The target is a SnoaL-like domain-containing protein from Pseudomonadota.

Target sequence: MDLRSLVRPFAGAALALALAAAPVEAAGPAKSRNEEIVRQAFEGWRAGDNVFTALLAPDVVWTIHGSGPVAGTYRSREDFVERASRPLISRLATPLVPQVHYIWAVGDTVIIRFEASATTTSGGAYSNQFVWIFRMRGGVVVEAEAFLDLVAYQRVVDTSEPRRP

Starting minibinder sequence: MNLVPLARGVRELRDKYLGSDAPFEELWEKFKPQMEAHIRRFFAERGREDKVEENIRFNVKEAYLNLDIRLSAARAARQ

Predicted starting complex, target first:
């Protein structure tokens, strides 16, 4: 077992283990530990792992900026996943697949610029452009902000059926 | 936590689902206890049994949705 696999979400609050053996980076541009944690979680997401269970503290505060029904502040991982993520994800016919463009880490803050796409249950395409801003503490996300196209999000929610009731 | 045993369980579920017409729910119900047992063992070994219930609820629901989407898409792609 290597320590990258210890970043799994179920151990988010107990995930001090992810801190113990992060790979030592070779010489080159400096990378923070927080950047590496987030990068590995996004690579895990592409491989089929759940990014929120990998990264979010149970009591995370997640703010979705902008306007519309999903915009606002969610005050736990479960609340965010149930009211913001699952309504969209359950209406997808294929996995949502991210493509990371940039990850920047400064102190406890990590900024991720990425896009993601999938096919919906209505047969159409969903794609979006994202900026996530994370505040990290002890290797997990305790505060998050998201910027994305909420019109594209709402179109899926309004026009596609969930996979299972 | 050591997730190697769960990775094998996931591969076994995937292989059975893609290699047959078995319903996802049937295979999931056989896998779910393995996941629950692993979570219980992980936190028990660390004296954090107080974390087991929330981790089971959250991770089991998320794993179900993730696997359902991934494997349904993969089965639909079979010729």
């Amino acid at each position: 077992m290597d320590l990258r696999s210890l970043v799994r979400p179920f151990a988010g609050a107990a995930l001090a283990l992810a801190l113990a053996a992060a790979p030592v980076e070779a010489a080159g541009p400096a990378k923070s530990r927080n950047e590496e944690i987030v990068r590995q979680a996004f690579e895990g997401w592409r491989a089929g792992d759940n990014v929120f269970t990998a990264l979010l503290a149970p009591d995370v505060v997640w703010t979705i900026h902008g306007s519309g029904p999903v915009a606002g502040t969610y005050r736990s991982r479960e609340d965010f996943v149930e009211r913001a993520s699952r309504p969209l994800i359950s209406r997808l016919a294929t996995p949502l697949v991210p493509q990371v463009h940039y990850i920047w880490a400064v102190g406890d803050t990590v900024i991720i610029r990425f896009e993601a796409s999938a096919t919906t249950t209505s047969g159409g395409a969903y794609s979006n452009q994202f900026v996530w801003i994370f505040r990290m503490r002890g290797g997990v996300v305790v505060e998050a902000e998201a910027f994305l196209d909420l019109v594209a999000y709402q179109r899926v929610v309004d026009t596609s059926e969930p996979r299972r009731p | 936590m050591n997730l190697v045993p769960l990775a094998r369980g996931v591969r076994e579920l995937r292989d059975k689902y893609l290699g047959s017409d078995a319903p996802f729910e049937e295979l999931w119900e056989k896998f779910k206890p393995q996941m629950e047992a692993h979570i219980r063992r992980f936190f028990a070994e660390r004296g954090r049994e107080d974390k087991v219930e929330e981790n089971i609820r959250f991770n089991v629901k998320e794993a179900y949705l993730n696997l359902d989407i991934r494997l349904s898409a993969a089965r639909a792609a079979r010729q």

All structures and binding effects described here are computational predictions, with no experimental measurement behind them.

## Variant 1: positions 1 and 54

Swapping the binder's Met1 to Trp and Glu54 to Arg improves predicted binding. The starting design has no reliable placement on the target, whereas here Arg54, in the third helix, lies against target Glu78 and forms a salt bridge with it. Trp1, in the N-terminal loop, makes no lasting contact. The charge pair may help, but the two swaps cannot be separated. This variant becomes the reference, the design on which further swaps are made and judged.

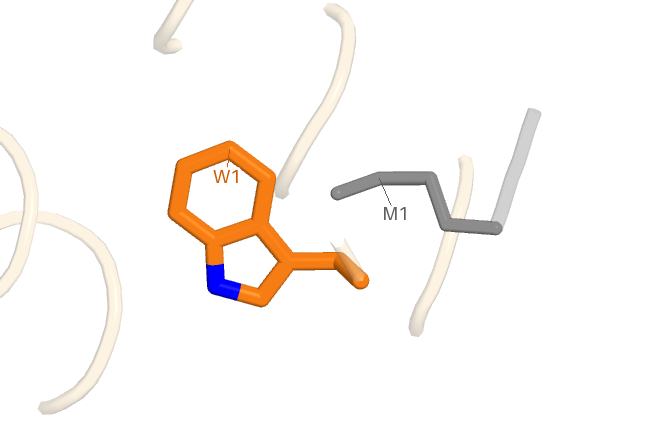
Met1 to Trp, with the old side chain gray and the new one orange; target residues, blue in close-ups, are too distant to appear here. In every panel, a dashed line is a polar contact in that particular model; some don't hold up in repeat predictions, and the text doesn't count them.

## Variant 2: positions 58 and 73

With Phe58 to Tyr and Ala73 to Glu, predicted binding is greatly reduced, and neither swap is kept. In the reference, Phe58 rests on target Glu78 and Val81, and Ala73 on target Thr94. The variant cannot be placed with confidence. Both swaps make a nonpolar contact residue more polar, and either could carry a cost on burial.

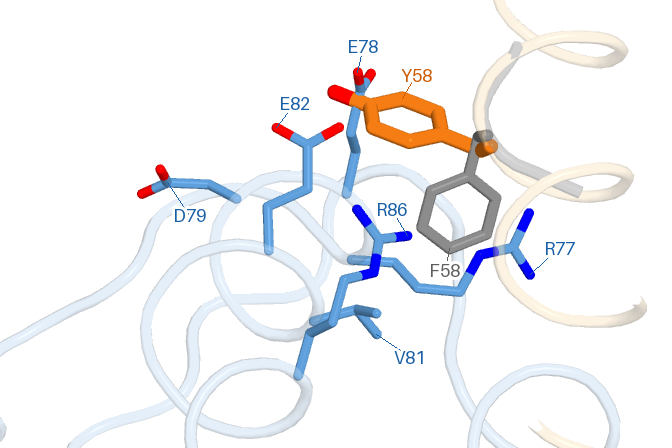
Phe58 to Tyr, with target residues including Arg77, Glu78 and Val81.

## Variant 3: positions 34, 54 and 72

Gln34 to Glu, Arg54 to Glu and Ser72 to Gly together give a large improvement in predicted binding. The binder shifts on the target. Position 54 gives up its salt bridge to target Glu78, and the restored glutamate pairs with target Arg77 and lies against Pro58. Gly72 only grazes target Arg163, to which the serine was hydrogen bonded, and position 34 stays out of contact.

In the new arrangement, binder Trp1 forms a backbone-to-backbone hydrogen bond with target Gly138, and binder Leu3 settles on target Ala54 and Val140. Binder Phe58 leaves target Glu78, while binder Lys61 moves away from the like charge of target Arg86. The gain plausibly reflects this whole rearrangement, since Glu54 was not enough in the starting design. This variant is the new reference.

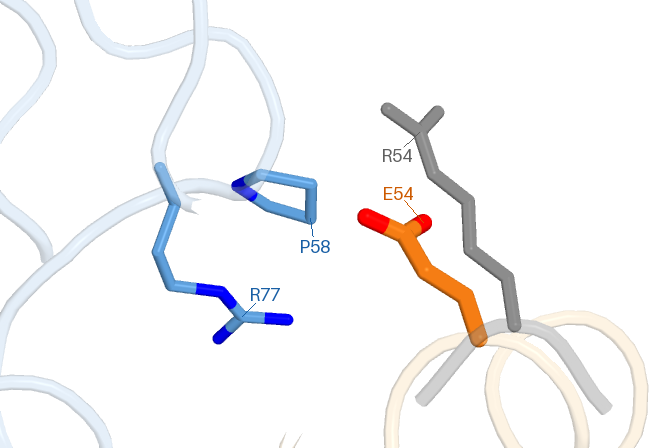
Arg54 to Glu, beside target Pro58 and Arg77.

## Variant 4: positions 11, 54 and 58

Arg11 to Lys, Glu54 to Phe and Phe58 to Trp sharply reduce predicted binding, so the reference stands. No dependable complex emerges. The swaps alter Arg11, which forms a salt bridge with target Asp49, remove the acidic partner of target Arg77, and enlarge the ring that lies on target Phe52, Arg77 and Val81. This variant alone cannot show which matters most.

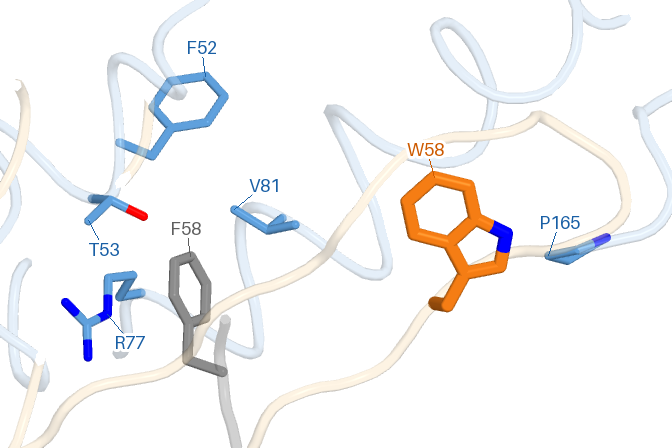
Phe58 to Trp, with target Phe52, Thr53, Arg77, Val81 and Pro165.

## Variant 5: positions 54, 64 and 66

After the swaps Glu54 to Met, Tyr64 to Trp and Asn66 to Ala, predicted binding is greatly reduced, and all three are dropped. The binder's placement becomes uncertain. In the reference, Tyr64 leans on target Pro165 and Asn66 just brushes target Asn50. Methionine cannot form the salt bridge to target Arg77, which makes a hydrophobic residue at position 54 a suspect shared with variant 4.

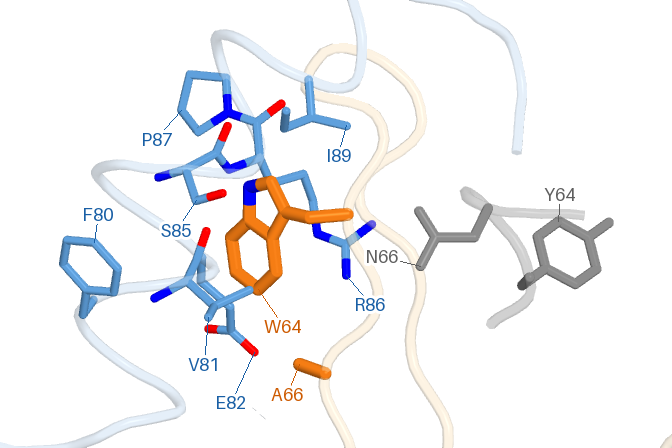
Tyr64 to Trp and Asn66 to Ala, with target residues including Val81, Glu82, Arg86 and Ile89.

## Variant 6: positions 2 and 64

Asn2 to His and Tyr64 to Phe leave predicted binding essentially unchanged, and the reference is retained. Where Asn2 skims target Arg33, Ile37 and Gln40, His2 sits against Ile37 and Gly139, but binder Trp1 loses its backbone bond to target Gly138. These effects may offset each other. Phe64 still meets target Pro165, suggesting that this contact does not need the hydroxyl.

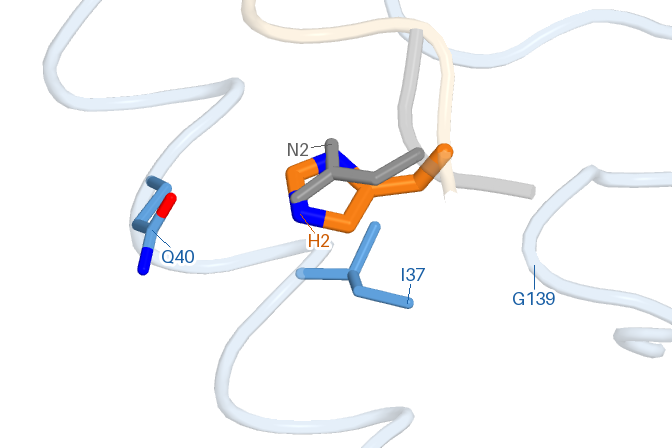
Asn2 to His, near target Ile37, Gln40 and Gly139.

## Variant 7: positions 1, 58 and 61

Combining Trp1 to Ser, Phe58 to Trp and Lys61 to Asp makes little difference to predicted binding, and none is adopted. Ser1 keeps the backbone bond to target Gly138, though not that to Arg33. Trp58 adds target Thr53 and Glu78 to the phenylalanine's contacts, while Asp61 forfeits the salt bridge to target Glu82. Elsewhere, binder Glu62 and Arg70 gain contacts as binder Leu6 and Ala7 lose some. Position 58 can apparently accommodate a larger ring in this setting.

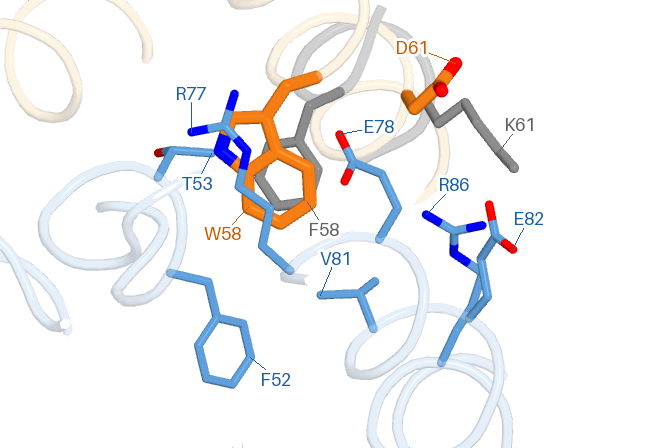
Phe58 to Trp and Lys61 to Asp, with target residues including Phe52, Val81, Glu82 and Arg86.

## Variant 8: positions 3, 54 and 70

Leu3 to Tyr, Glu54 to Val and Arg70 to Lys cause a large reduction in predicted binding and are discarded. The variant finds no convincing position on the target. In the reference, Leu3 covers target Ala54 and Val140, and Arg70 lies along target Pro95. Once more a steep loss accompanies a hydrophobic replacement for the partner of target Arg77, although the other swaps may contribute.

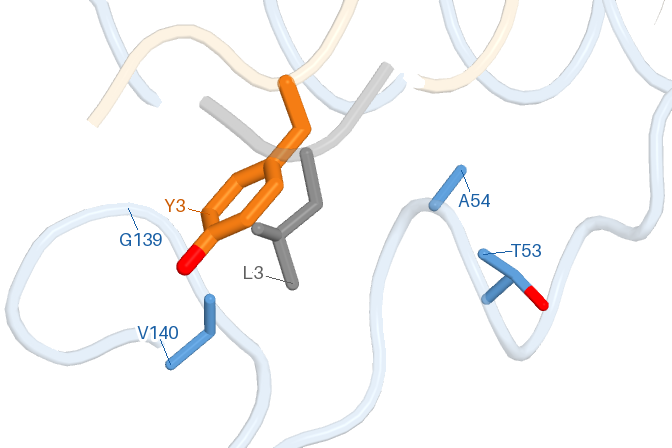
Leu3 to Tyr, with target Thr53, Ala54, Gly139 and Val140.

## Variant 9: positions 3 and 69

With Leu3 to Val and Ile69 to Tyr, predicted binding is reduced, and the reference stays. The shorter Val3 scarcely reaches target Ala54 and Val140. Tyr69 retains the isoleucine's contacts with target Thr94, Pro95 and Arg163, adding Ala93 and a hydrogen bond to the Thr94 backbone. However, binder Phe58, Glu62 and Tyr64 lose their packing against target Phe52, Val81 and Pro165, respectively. Either a poorly filled site at position 3 or extra bulk at position 69 could be responsible.

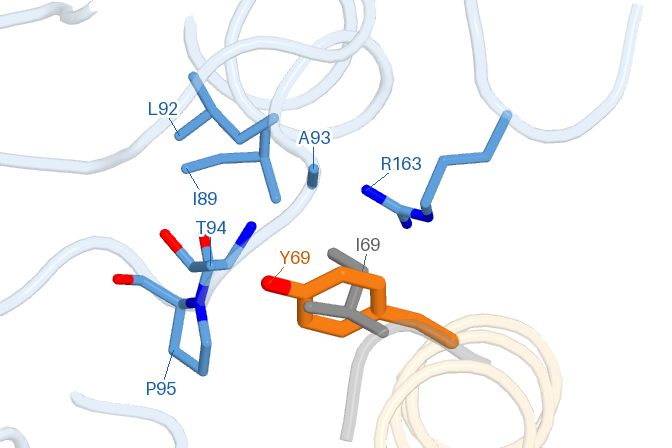
Ile69 to Tyr, among target residues including Ala93, Thr94, Pro95 and Arg163.

## Variant 10: positions 4 and 54

Val4 to Leu and Glu54 to Ser leave predicted binding about level and are not carried forward. Leu4 meets target Gln40 and Ala41 as the valine does, and binder Ile69 gains contact with target Ile89. Ser54 loses the salt bridge and hardly reaches target Arg77. The bridge therefore seems dispensable, and the earlier losses may owe more to hydrophobicity at position 54 than to a missing charge.

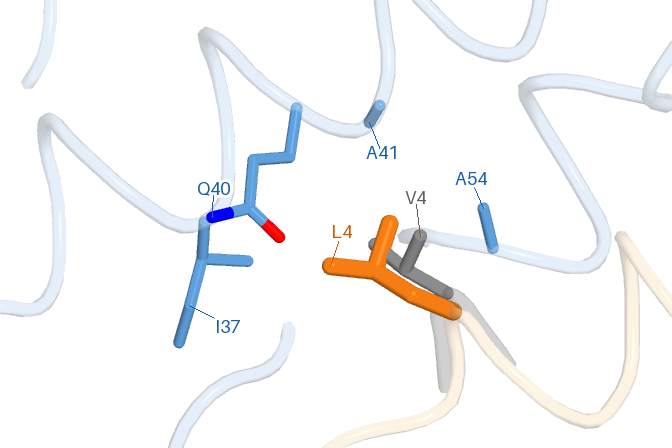
Val4 to Leu, with target Ile37, Gln40, Ala41 and Ala54.

## Variant 11: positions 69 and 74

Swapping Ile69 to Gln and Ala74 to Arg has no clear effect on predicted binding, so the reference holds. Gln69 gives up target Pro95 but stays against Thr94 and Arg163 and hydrogen bonds to the backbone of target Ile89 and Leu92. These polar contacts may compensate for lost hydrophobic packing. Position 74 has no persistent contact with either side chain.

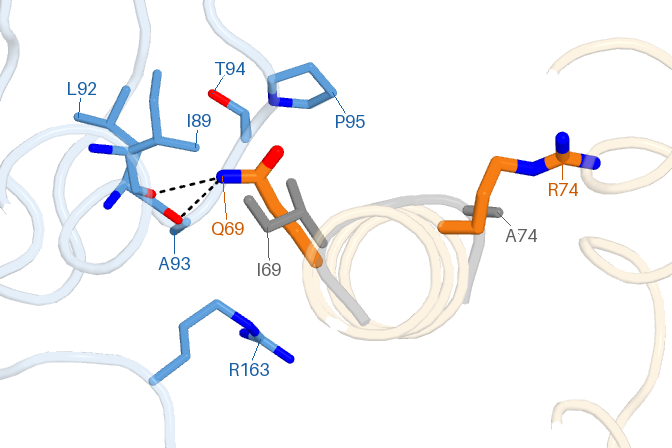
Ile69 to Gln and Ala74 to Arg, with target residues including Ile89, Leu92, Thr94 and Arg163.

## Variant 12: positions 58 and 69

Phe58 to Tyr and Ile69 to Arg reduce predicted binding, and both are set aside. Tyr58 exchanges target Phe52 for Thr53, and Arg69 loses target Pro95 without making the glutamine's backbone bonds. Binder Glu62 also loses its hydrogen bond to target Asn50, and binder Asn59 and Leu65 their packing against target Thr53 and Ile89. The added hydroxyl, also present in variant 2, may be unfavorable, as may a positive charge beside target Arg163.

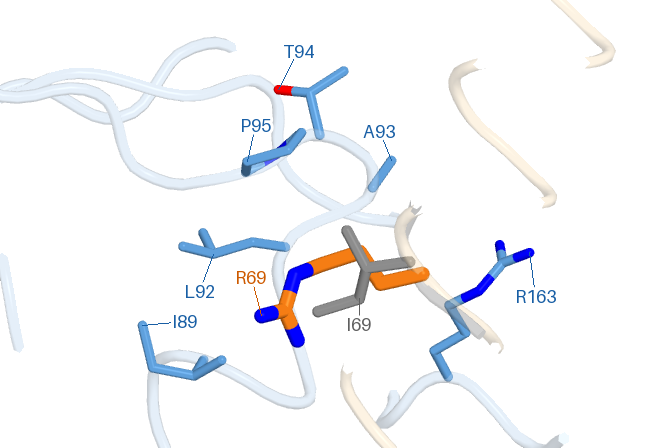
Ile69 to Arg, near target residues including Thr94, Pro95 and Arg163.

## Variant 13: positions 11 and 62

When Arg11 to His is paired with Glu62 to Lys, predicted binding is strongly reduced, and neither is retained. The complex is no longer well defined. In the reference, Arg11 lies across target Ala47, Gly48 and Asp49, while Glu62 hydrogen bonds to target Asn50 and pairs with Arg86. Histidine is shorter than arginine and mostly neutral, and lysine would face a like charge, so both salt bridges are probably disrupted.

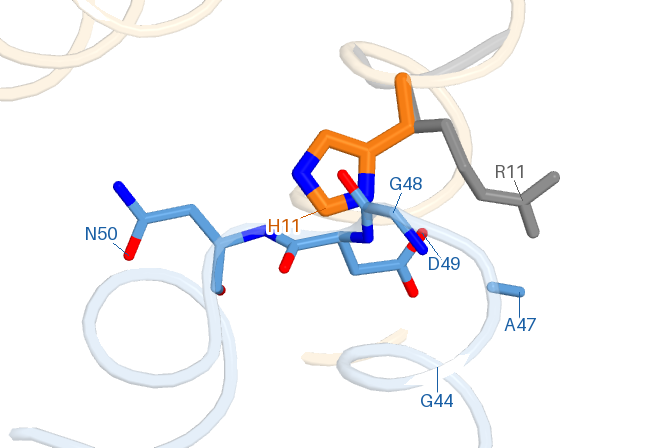
Arg11 to His, with target Gly44, Ala47, Gly48, Asp49 and Asn50.

## Variant 14: positions 1 and 3

With Trp1 to His and Leu3 to Tyr, predicted binding is effectively unchanged, and the reference remains. His1 loses the bond to target Arg33 but preserves the backbone bond to Gly138. Tyr3 takes over the leucine's contacts with target Ala54 and Val140. Its tolerance here suggests that Tyr3 alone does not explain the loss in variant 8.

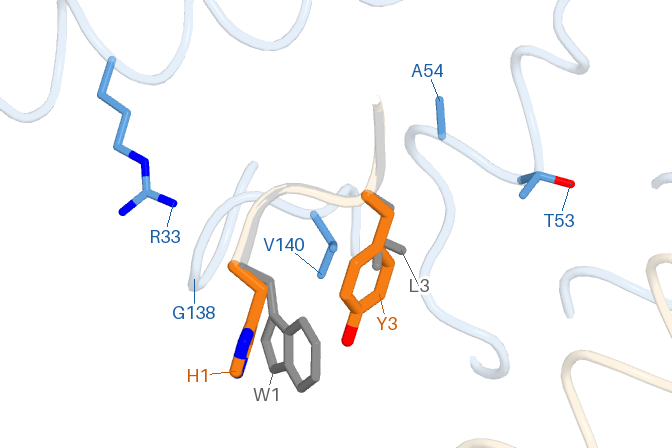
Trp1 to His and Leu3 to Tyr, with target Arg33, Thr53, Ala54, Gly138 and Val140.

## Variant 15: positions 1 and 61

Trp1 to Met and Lys61 to Glu leave predicted binding much as it is and are not taken up. Met1 also bonds to target Gly138, as expected of a main-chain interaction. Glu61 replaces a salt bridge to target Glu82 with a close approach of like charges. The contacts do not explain why this carries no evident penalty.

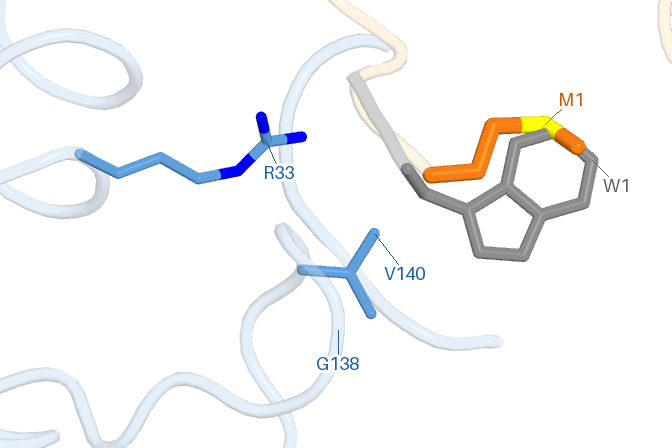
Trp1 to Met, beside target Arg33, Gly138 and Val140.

## Variant 16: positions 38, 54 and 63

His38 to Tyr, Glu54 to Asp and Ala63 to Asp produce no appreciable change in predicted binding, so the reference is kept. Positions 38 and 63 lack stable target contacts before and after. The shorter Asp54 only brushes target Pro58 and Arg77, while binder Ile69 and Arg70 gain contact with target Ile89 and Gly48, respectively. A small polar residue again seems sufficient at position 54.

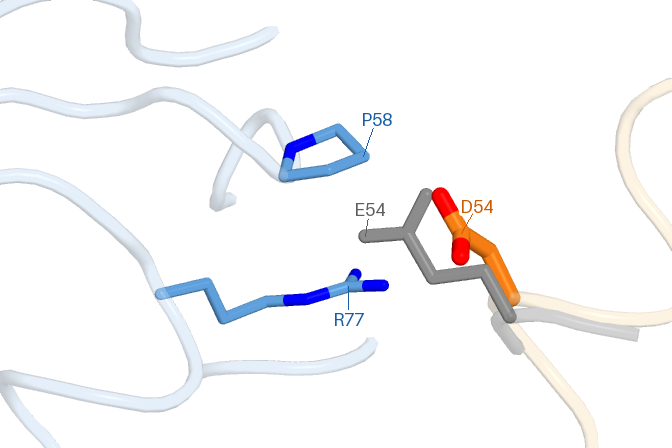
Glu54 to Asp, with target Pro58 and Arg77.

## Variant 17: positions 11, 59 and 64

Following Arg11 to Ser, Asn59 to His and Tyr64 to Met, predicted binding is roughly unchanged, and the swaps are not kept. Ser11 hydrogen bonds to target Asp49, and binder Arg8 takes over the salt bridge. That substitute may explain the contrast with variants 4 and 13, although their accompanying swaps could equally do so. His59 still touches target Thr53 but loses the hydrogen bond, and Met64 leaves target Pro165. Binder Leu6 and Ala7 also lose packing.

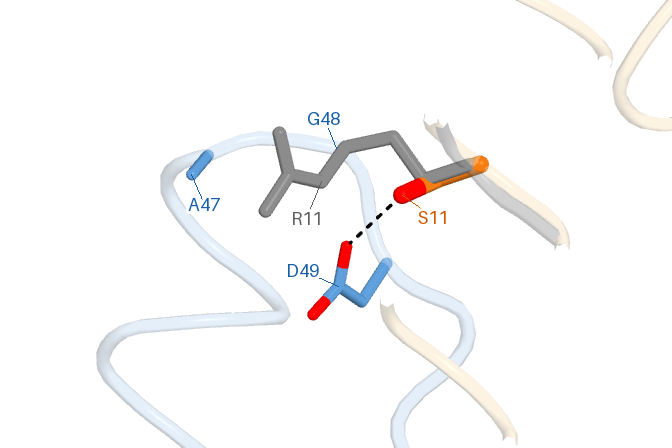
Arg11 to Ser, next to target Ala47, Gly48 and Asp49.

## The resulting design and the target's preferences

The best design overall is variant 3, whose predicted binding is greatly improved over the start and whose interface is modelled with confidence. It carries Met1 to Trp, Gln34 to Glu and Ser72 to Gly, with position 54 back at its original glutamate.

Final sequence: WNLVPLARGVRELRDKYLGSDAPFEELWEKFKPEMEAHIRRFFAERGREDKVEENIRFNVKEAYLNLDIRLGAARAARQ

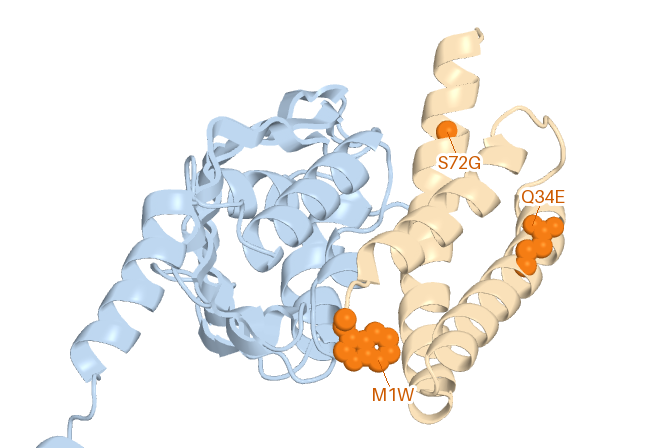
The whole final complex, with the target pale blue, the binder pale orange and the side chains that differ from the start as orange spheres.

The predictions favor an interface carried by the binder's first and third helices, although every variant combines swaps and preferences at single positions remain inferences. In the first helix, they favor a sizeable side chain such as Leu or Tyr at position 3 against target Ala54 and Val140, an aliphatic residue at position 4 against target Gln40 and Ala41, and an arginine within reach of target Asp49. Just before this helix, position 1 bonds to target Gly138 through its backbone and accepts varied side chains.

In the third helix, the predictions favor Phe, or possibly Trp, at position 58 against target Phe52, Arg77 and Val81, and glutamate at position 62 for target Asn50 and Arg86. Position 54 suits an acidic or small polar residue near target Arg77, and position 69 suits Ile or Gln near target Thr94. Binder Leu65 against target Ile89, and binder Asp68 paired with target Arg163, also belong to the modelled interface but are untested, while positions 61 and 64 tolerate some change.

The swaps to avoid are those seen only alongside reduced predicted binding, chiefly hydrophobic residues at position 54, Tyr at 58 and, on thinner evidence, Val at 3, Lys or His at 11, Lys at 62, and Tyr or Arg at 69.